The starting design is a nanobody whose three CDR loops, with some help from the framework, sit against helices and loops of an Fe-S-oxidoreductase from Bacteroidota. All structures and binding outcomes here are predicted, not measured.

Target: MDLYADWQKNAKSKYKENQTFLKRLKKVKKGKQIDQIVNNADEDAFDKFDCLTCANCCKTISPVVTATDVKRIAKHFRMKETEVISEYMRVDSDGDYVMNRQPCPFLGADNYCSIYEARPKACREYPLTQNQGFNQRPALHARNTLTCPVVFHVVKELKDKL

Starting design: EVQLQASGGGLVQAGGSLRLSCAASRSSSSIRYWGWYRQAPGKQRELVASIFRSGYTRYPDSVKGRFAISRDNAENTVYLQMNSLKPEDTAVYYCNTDYRHSKDFWGQGTQVTVSS

This is the structural model for those sequences.
Amino acid sequence: MDLYADWQKNAKSKYKENQTFLKRLKKVKKGKQIDQIVNNADEDAFDKFDCLTCANCCKTISPVVTATDVKRIAKHFRMKETEVISEYMRVDSDGDYVMNRQPCPFLGADNYCSIYEARPKACREYPLTQNQGFNQRPALHARNTLTCPVVFHVVKELKDKL
Amino acid sequence: EVQLQASGGGLVQAGGSLRLSCAASRSSSSIRYWGWYRQAPGKQRELVASIFRSGYTRYPDSVKGRFAISRDNAENTVYLQMNSLKPEDTAVYYCNTDYRHSKDFWGQGTQVTVSS
């Protein structure tokens, strides 16, 4: 089964079901067992699915950019940090820097991140499926089923195995 | 945990060639990205080649046409073929991978010395 095609077809229609499942899962006292199933499903998804060719997160999400991220991006371009901020970023309602447009200004015409090696921490860690305590973050993972085929697959595997 | 083992460095005269290799301890199907970097004394580490899981490659202008990155998925190994070497290519060369999301792994460096 093509993970991208399944996600594209089914994620929206399954959202309420997945949200309800994840809320119920928060109450389960088998967090370590859940994390093990999630880790295996995450690894399986990345084996079968080239996440970098999808790029949906680059197209639809404004990731938080930290001061350390700005320094790394500035070094990558040999630019001043203030120039990186003024060219590529804005301040959101929480006071954080985010990319100033969608799709991300660094998403290339080839569908690859033009600053892959310098990309923000948020982009490196997305979608957070390997963080301990998966079932303690139901709202996050429910939202991410709509943006990431890997998260949709992980939730699908959890429903199948629990 | 991915462990990387880099090899192939050495001393070579200008105009010569070397082939570096970097073997991963795990299946390469989970690795999204391979990078070769170099660092000369007193300089910043710089990217010299990258290859994505799809086979897409990138090179900076300083090595384009002289260096070629390739991989062998069956051997979980990435290679850097370095041709037409110049003294300014002298550096410690490092390989790195991006395994799944968020995990960077780096190999030990291998010294390349190009004499004039």
């Amino acid at each position: 089964m093509d993970l991208y095609a399944d996600w594209q077809k089914n994620a929206k229609s399954k959202y309420k079901e997945n949200q309800t499942f994840l809320k119920r899962l928060k109450k389960v006292k088998k967090g370590k067992q859940i994390d093990q199933i999630v880790n295996n499903a995450d690894e399986d998804a990345f084996d079968k699915f080239d996440c970098l060719t999808c790029a949906n997160c680059c197209k639809t999400i404004s990731p938080v950019v930290t001061a350390t991220d700005v320094k790394r991006i500035a070094k990558h371009f040999r630019m001043k940090e203030t120039e990186v901020i003024s060219e590529y970023m804005r301040v959101d309602s929480d006071g954080d820097y985010v990319m100033n447009r969608q799709p991300c200004p660094f998403l290339g015409a080839d569908n690859y991140c033009s600053i892959y090696e310098a990309r923000p921490k948020a982009c490196r860690e997305y979608p957070l499926t390997q963080n301990q305590g998966f079932n303690q973050r139901p709202a996050l993972h429910a939202r991410n089923t709509l943006t990431c085929p890997v998260v949709f697959h992980v939730v699908k595997e959890l429903k199948d195995k629990l | 945990e991915v462990q990387l083992q880099a090899s192939g460095g050495g001393l070579v005269q200008a105009g010569g060639s070397l082939r570096l290799s970097c073997a991963a301890s795990r299946s390469s199907s989970s690795i999204r990205y391979w990078g070769w970097y170099r660092q000369a004394p007193g300089k910043q580490r710089e990217l010299v080649a990258s290859i994505f899981r799809s086979g897409y490659t990138r090179y900076p202008d300083s090595v384009k046409g002289r260096f070629a990155i390739s991989r062998d998925n069956a051997e979980n190994t990435v290679y850097l073929q370095m041709n037409s070497l110049k003294p300014e290519d002298t550096a410690v060369y490092y390989c790195n991978t991006d395994y799944r999301h968020s995990k960077d792994f780096w190999g030990q460096g291998t010294q390349v010395t190009v004499s004039s």

Numbering runs sequentially along each chain, not by an antibody scheme. The binder's Y33, F52 and D98 gather around target Y116, while its R100 and H101 lie against target F46 and nearby acidic residues.

## Variant 1: R100M

In CDR3, R100 forms salt bridges with target D42 and E43, hydrogen-bonds to N39 and rests on F46. Methionine is predicted to make the binder far less potent than the starting design. No reliable pose emerges, but a long nonpolar side chain may be ill suited to this acidic patch.

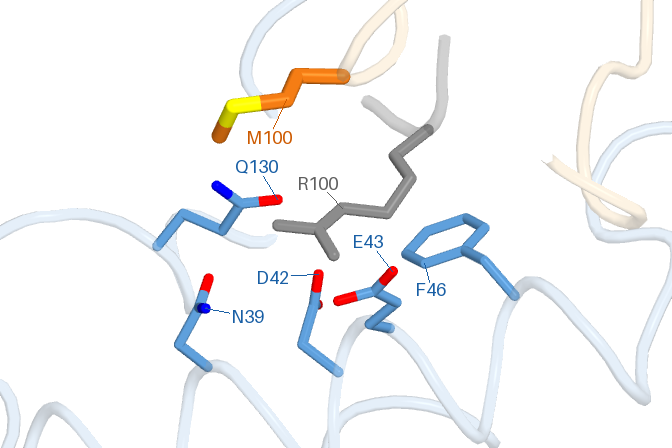
R100M laid onto the earlier design's pose, with the old side chain gray, the new one orange, and target N39, D42, E43 and F46 blue. Each close-up shows one of several predicted models, with close polar atoms joined by dashes; a bond that most other predictions lack is treated as absent in the text.

## Variant 2: R58A

R58 in CDR2 hydrogen-bonds to the backbone of target C113. The model reports greatly impaired binding with alanine. The binder's placement becomes uncertain, perhaps because a methyl group cannot supply that anchoring bond.

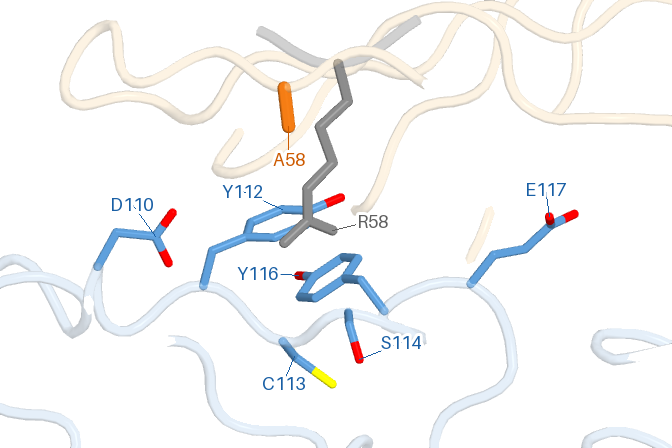
R58A near target D110, Y112 and C113.

## Variant 3: F52Y

F52 in CDR2 nestles against target L52, Y112 and Y116. In silico, tyrosine should lower affinity sharply. No dependable complex is found; the added hydroxyl may lack room or a partner in this hydrophobic cluster.

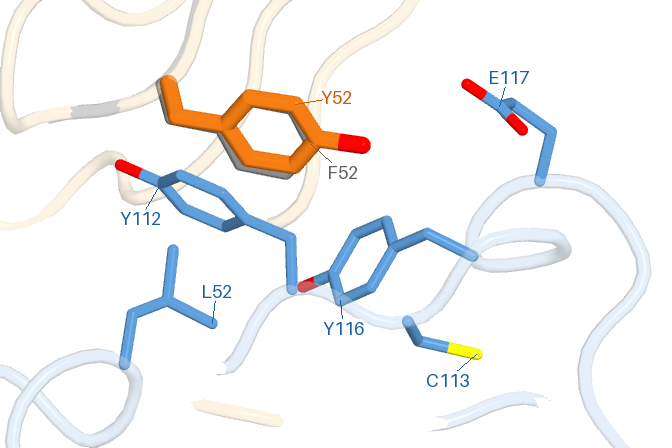
F52Y among target L52, Y112 and Y116.

## Variant 4: S54N and R100G

S54 in CDR2 hydrogen-bonds to target Y112, and the binder's R100 pairs with target D42 and E43. Under these changes, predicted affinity holds about steady, and neither is kept.

N54 retains the bond, while G100 only grazes target R124. The binder's H101 and K103 gain hydrogen bonds to target R124 and Q130, respectively, which may offset the lost salt bridges.

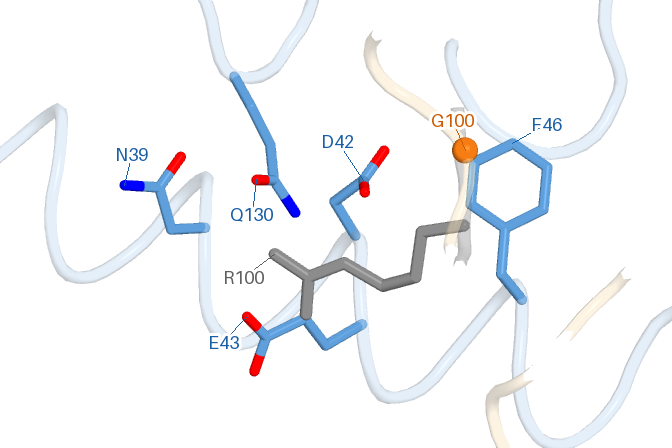
R100G with target D42, E43 and F46.

## Variant 5: R26V and Y56R

R26 in CDR1 forms a salt bridge with target E43. Y56 in CDR2 hydrogen-bonds to target D110 and leans on Y112. The modelled pair may render the binder far less potent than the best design so far.

R56 gains a salt bridge to target D110, but V26 makes no lasting contact and the binder's H101 loses its bond to target T129. Either change could be responsible.

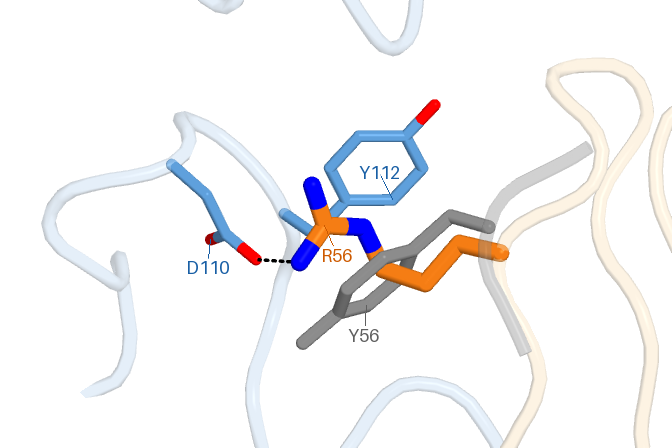
Y56R beside target D110 and Y112.

## Variant 6: S30N and S102D

S30 in CDR1 hydrogen-bonds to target D47, and S102 in CDR3 brushes target R124. The model gives essentially unaltered binding, so the starting design stays.

N30 loses its bond. D102 makes a backbone-to-backbone hydrogen bond with target R124 but approaches the like charge of E125, so gains and losses may cancel.

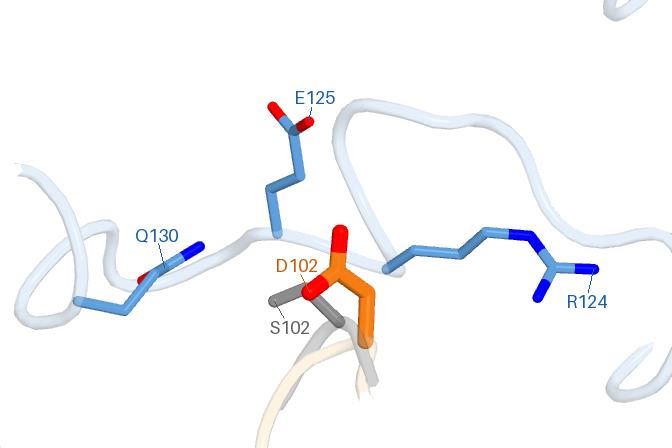
S102D near target R124, E125 and Q130.

## Variant 7: R100D

This change reverses the charge of the binder's R100, the partner of target D42 and E43. Computationally, aspartate should reduce affinity greatly. The pose is unresolved, with repulsion between acids a plausible contributor.

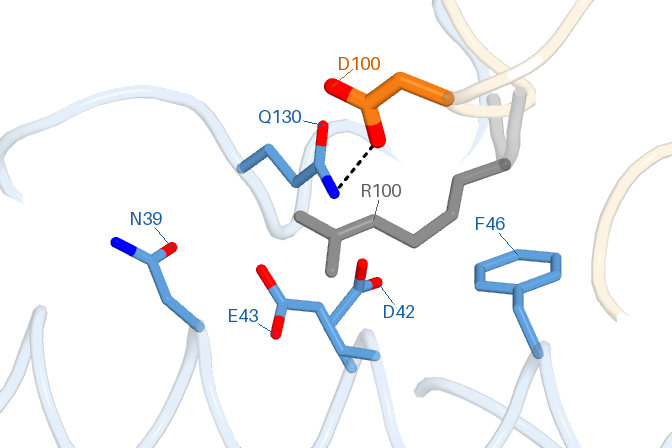
R100D with target N39, D42, E43 and F46.

## Variant 8: S54V

The binder's S54 hydrogen-bonds to target Y112. With valine, predicted affinity goes down. V54 touches target D50 instead, and some packing elsewhere is lost. Serine and asparagine both make the hydrogen bond, suggesting that a polar group is useful here.

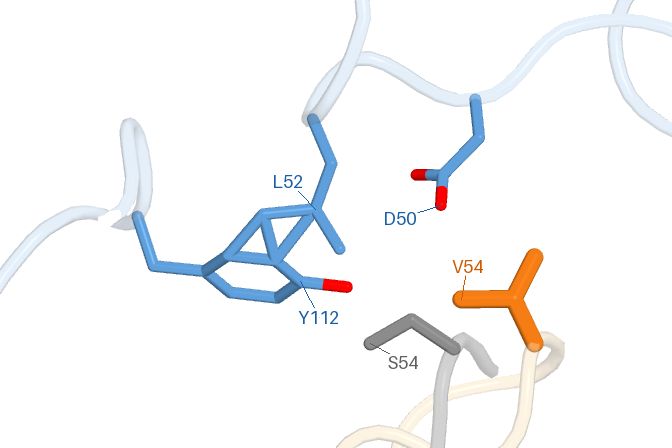
S54V near target D50, L52 and Y112.

## Variant 9: Y56L and R100S

The binder's Y56 contacts target D110 and Y112, and its R100 engages target N39, D42, E43 and F46. Together, the changes are predicted to make the binder more potent, and this becomes the best design so far.

L56 still rests on target Y112 and S100 on target F46, though the polar contacts of both positions disappear. The contacts do not explain the gain, and neither change can be credited alone. As with glycine, a small residue at 100 seems acceptable where methionine and aspartate are not.

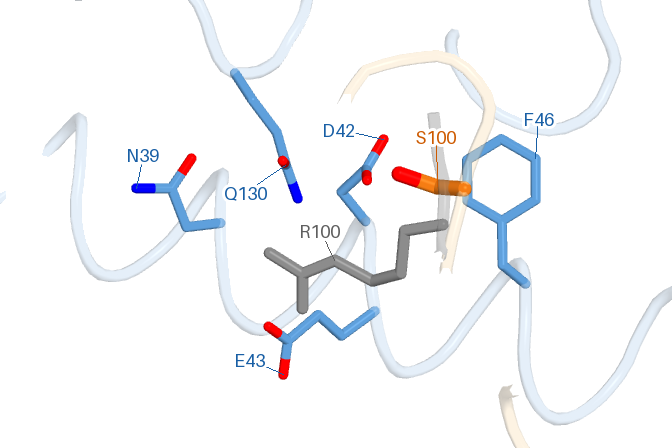
R100S with target D42, E43 and F46.

## Variant 10: S29N

S29 in CDR1 hydrogen-bonds to target D47. Modelled binding is about the same with asparagine, and the change is dropped. N29 lies against D47 without the bond, which suggests that the bond matters little.

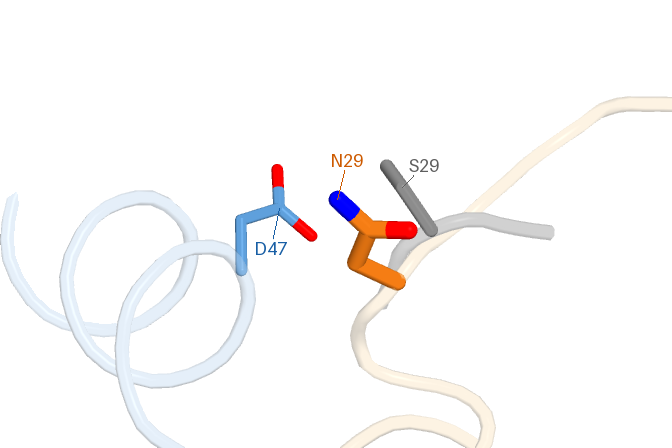
S29N beside target D47.

## Variant 11: Y33N

Y33 in CDR1 lies across target Y116 and E117, hydrogen-bonding to the latter. In silico, asparagine should cut affinity steeply. No trustworthy pose remains, probably because the short amide cannot replace the ring's surface and reach.

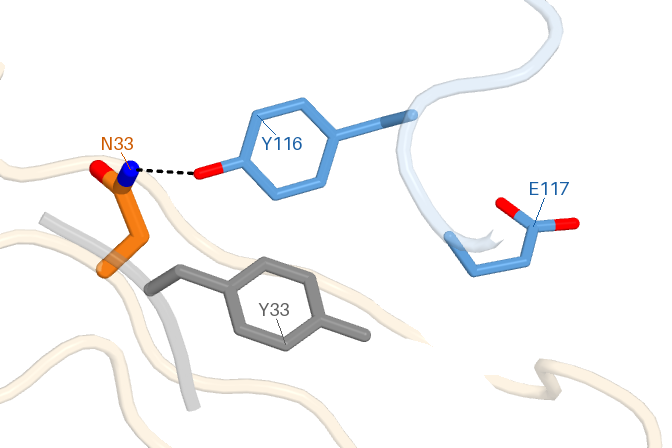
Y33N near target Y116 and E117.

## Variant 12: D98T

D98 in CDR3 touches and hydrogen-bonds to target Y116 and forms a salt bridge with R119. Under D98T, computed affinity falls a long way. T98 has no stable target contact, and new salt bridges elsewhere apparently cannot make up for the missing carboxylate.

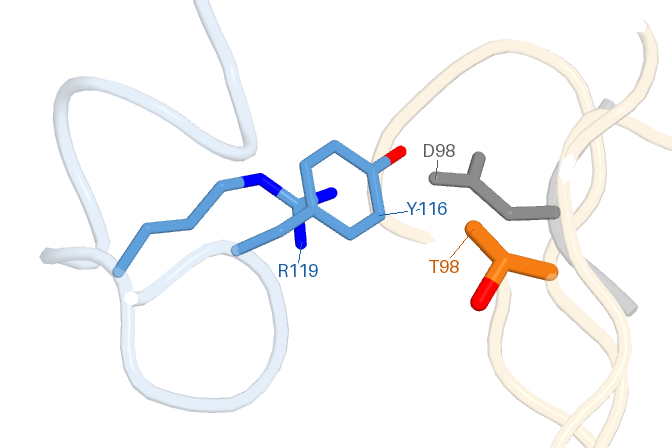
D98T near target Y116 and R119.

## Variant 13: D98E

The same binder aspartate, paired with target Y116 and R119, now grows by a methylene. Glutamate is expected to render the binder more potent than the best design so far, and it is carried forward.

E98 keeps those contacts and adds a salt bridge to target R124. The extra reach likely lets its charge serve both arginines.

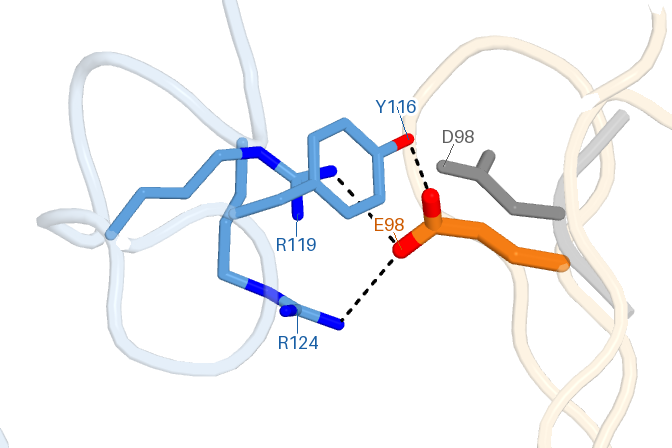
D98E with target Y116, R119 and R124.

## Variant 14: F52I

The binder's F52 touches target L52, Y112 and Y116. For isoleucine, the model returns severely impaired binding. I52 no longer reaches target Y116, and the binder's neighboring R53 and S54 lose hydrogen bonds. Hydrophobicity without the ring's shape appears insufficient.

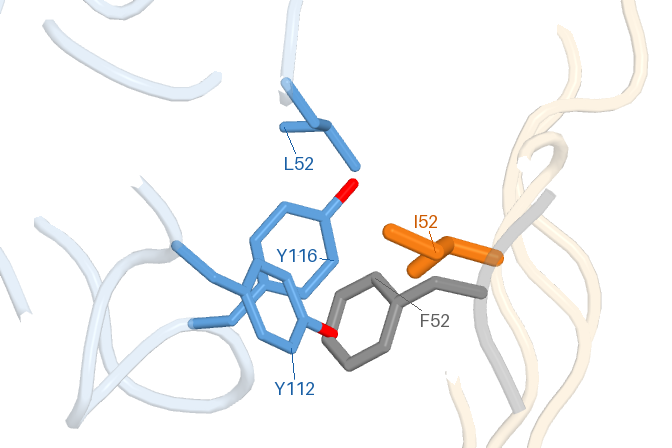
F52I among target L52, Y112 and Y116.

## Variant 15: Y33H and F52D

The binder's Y33 and F52 both press on target Y116, and also on target E117 and L52, respectively. In silico, replacing both should lower affinity drastically. The binder cannot be placed with confidence. A charge in the hydrophobic cluster is a likely cost, though histidine's share is unknown.

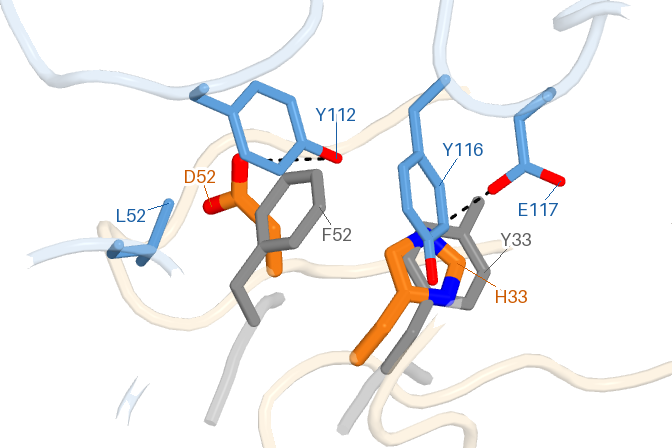
Y33H and F52D with target L52, Y112, Y116 and E117.

## Variant 16: S102G

In the best design so far, S102 hydrogen-bonds to target R119 and to the backbone of R124, against which it also rests. With glycine, predicted affinity goes up, and the change is kept.

G102 bonds backbone to backbone with target R124, and the binder's H101 gains a hydrogen bond to the backbone of target E125. Glycine's flexibility may let CDR3 settle more snugly.

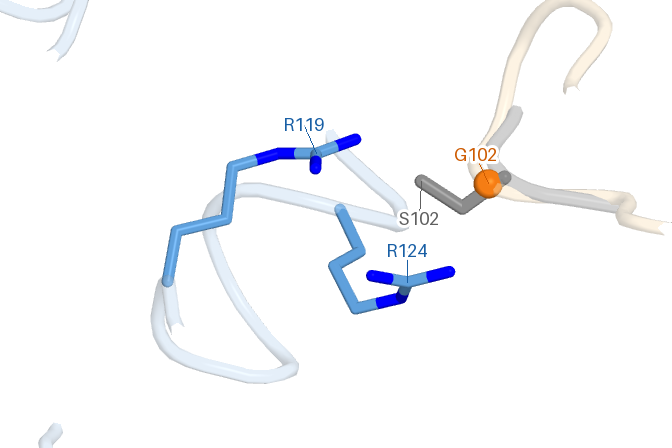
S102G near target R119 and R124.

## Variant 17: F52K

Lysine replaces the binder ring that sits among target L52, Y112 and Y116. The prediction is a far less potent binder. No convincing pose forms, plausibly because a flexible, charged chain is costly to bury here.

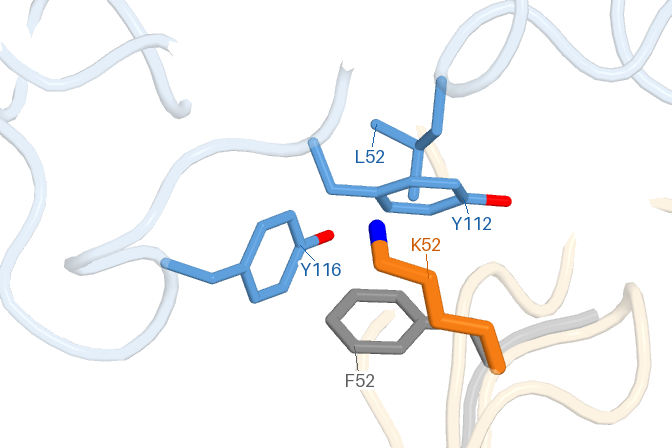
F52K laid onto the earlier design's pose, with target L52, Y112 and Y116.

## Variant 18: F52T

The binder's F52, in that same target cluster, becomes threonine. The model shows greatly impaired binding. The arrangement is uncertain, but threonine is probably too small and polar to fill the space.

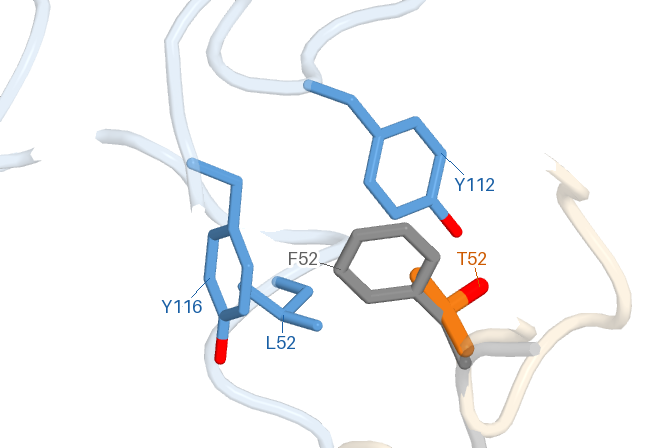
F52T among target L52, Y112 and Y116.

## What this target wants

The best design overall carries Y56L, D98E, R100S and S102G, and is predicted to bind far better than the start, with a confidently modelled interface.

Final design: EVQLQASGGGLVQAGGSLRLSCAASRSSSSIRYWGWYRQAPGKQRELVASIFRSGLTRYPDSVKGRFAISRDNAENTVYLQMNSLKPEDTAVYYCNTEYSHGKDFWGQGTQVTVSS

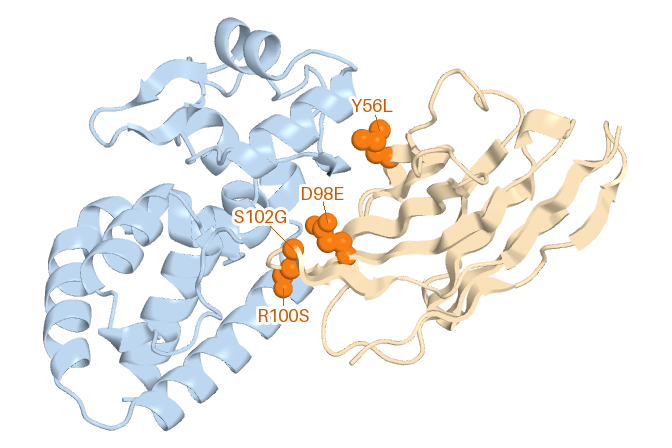
The final complex, with the target pale blue, the binder pale orange, and side chains that differ from the start as orange spheres.

The predictions favor a binder with F52 and Y33 against target Y116. Every replacement tried at these positions fares badly, even tyrosine for phenylalanine. They also favor R58, which reaches the backbone of target C113, and an acid at 98, preferably glutamate, long enough to engage target R119 and R124.

In CDR3, the favored design has serine at 100 and glycine at 102, small residues flanking H101, which is well connected but untested. In CDR2, it has a hydrogen-bonding residue at 54 and leucine at 56, both against target Y112, although L56 and S100 are supported only as a pair. Binder positions 29 and 30 seem more forgiving. The predictions argue against methionine or aspartate at 100, valine at 54, removing the charge at 98, and disturbing the aromatic core.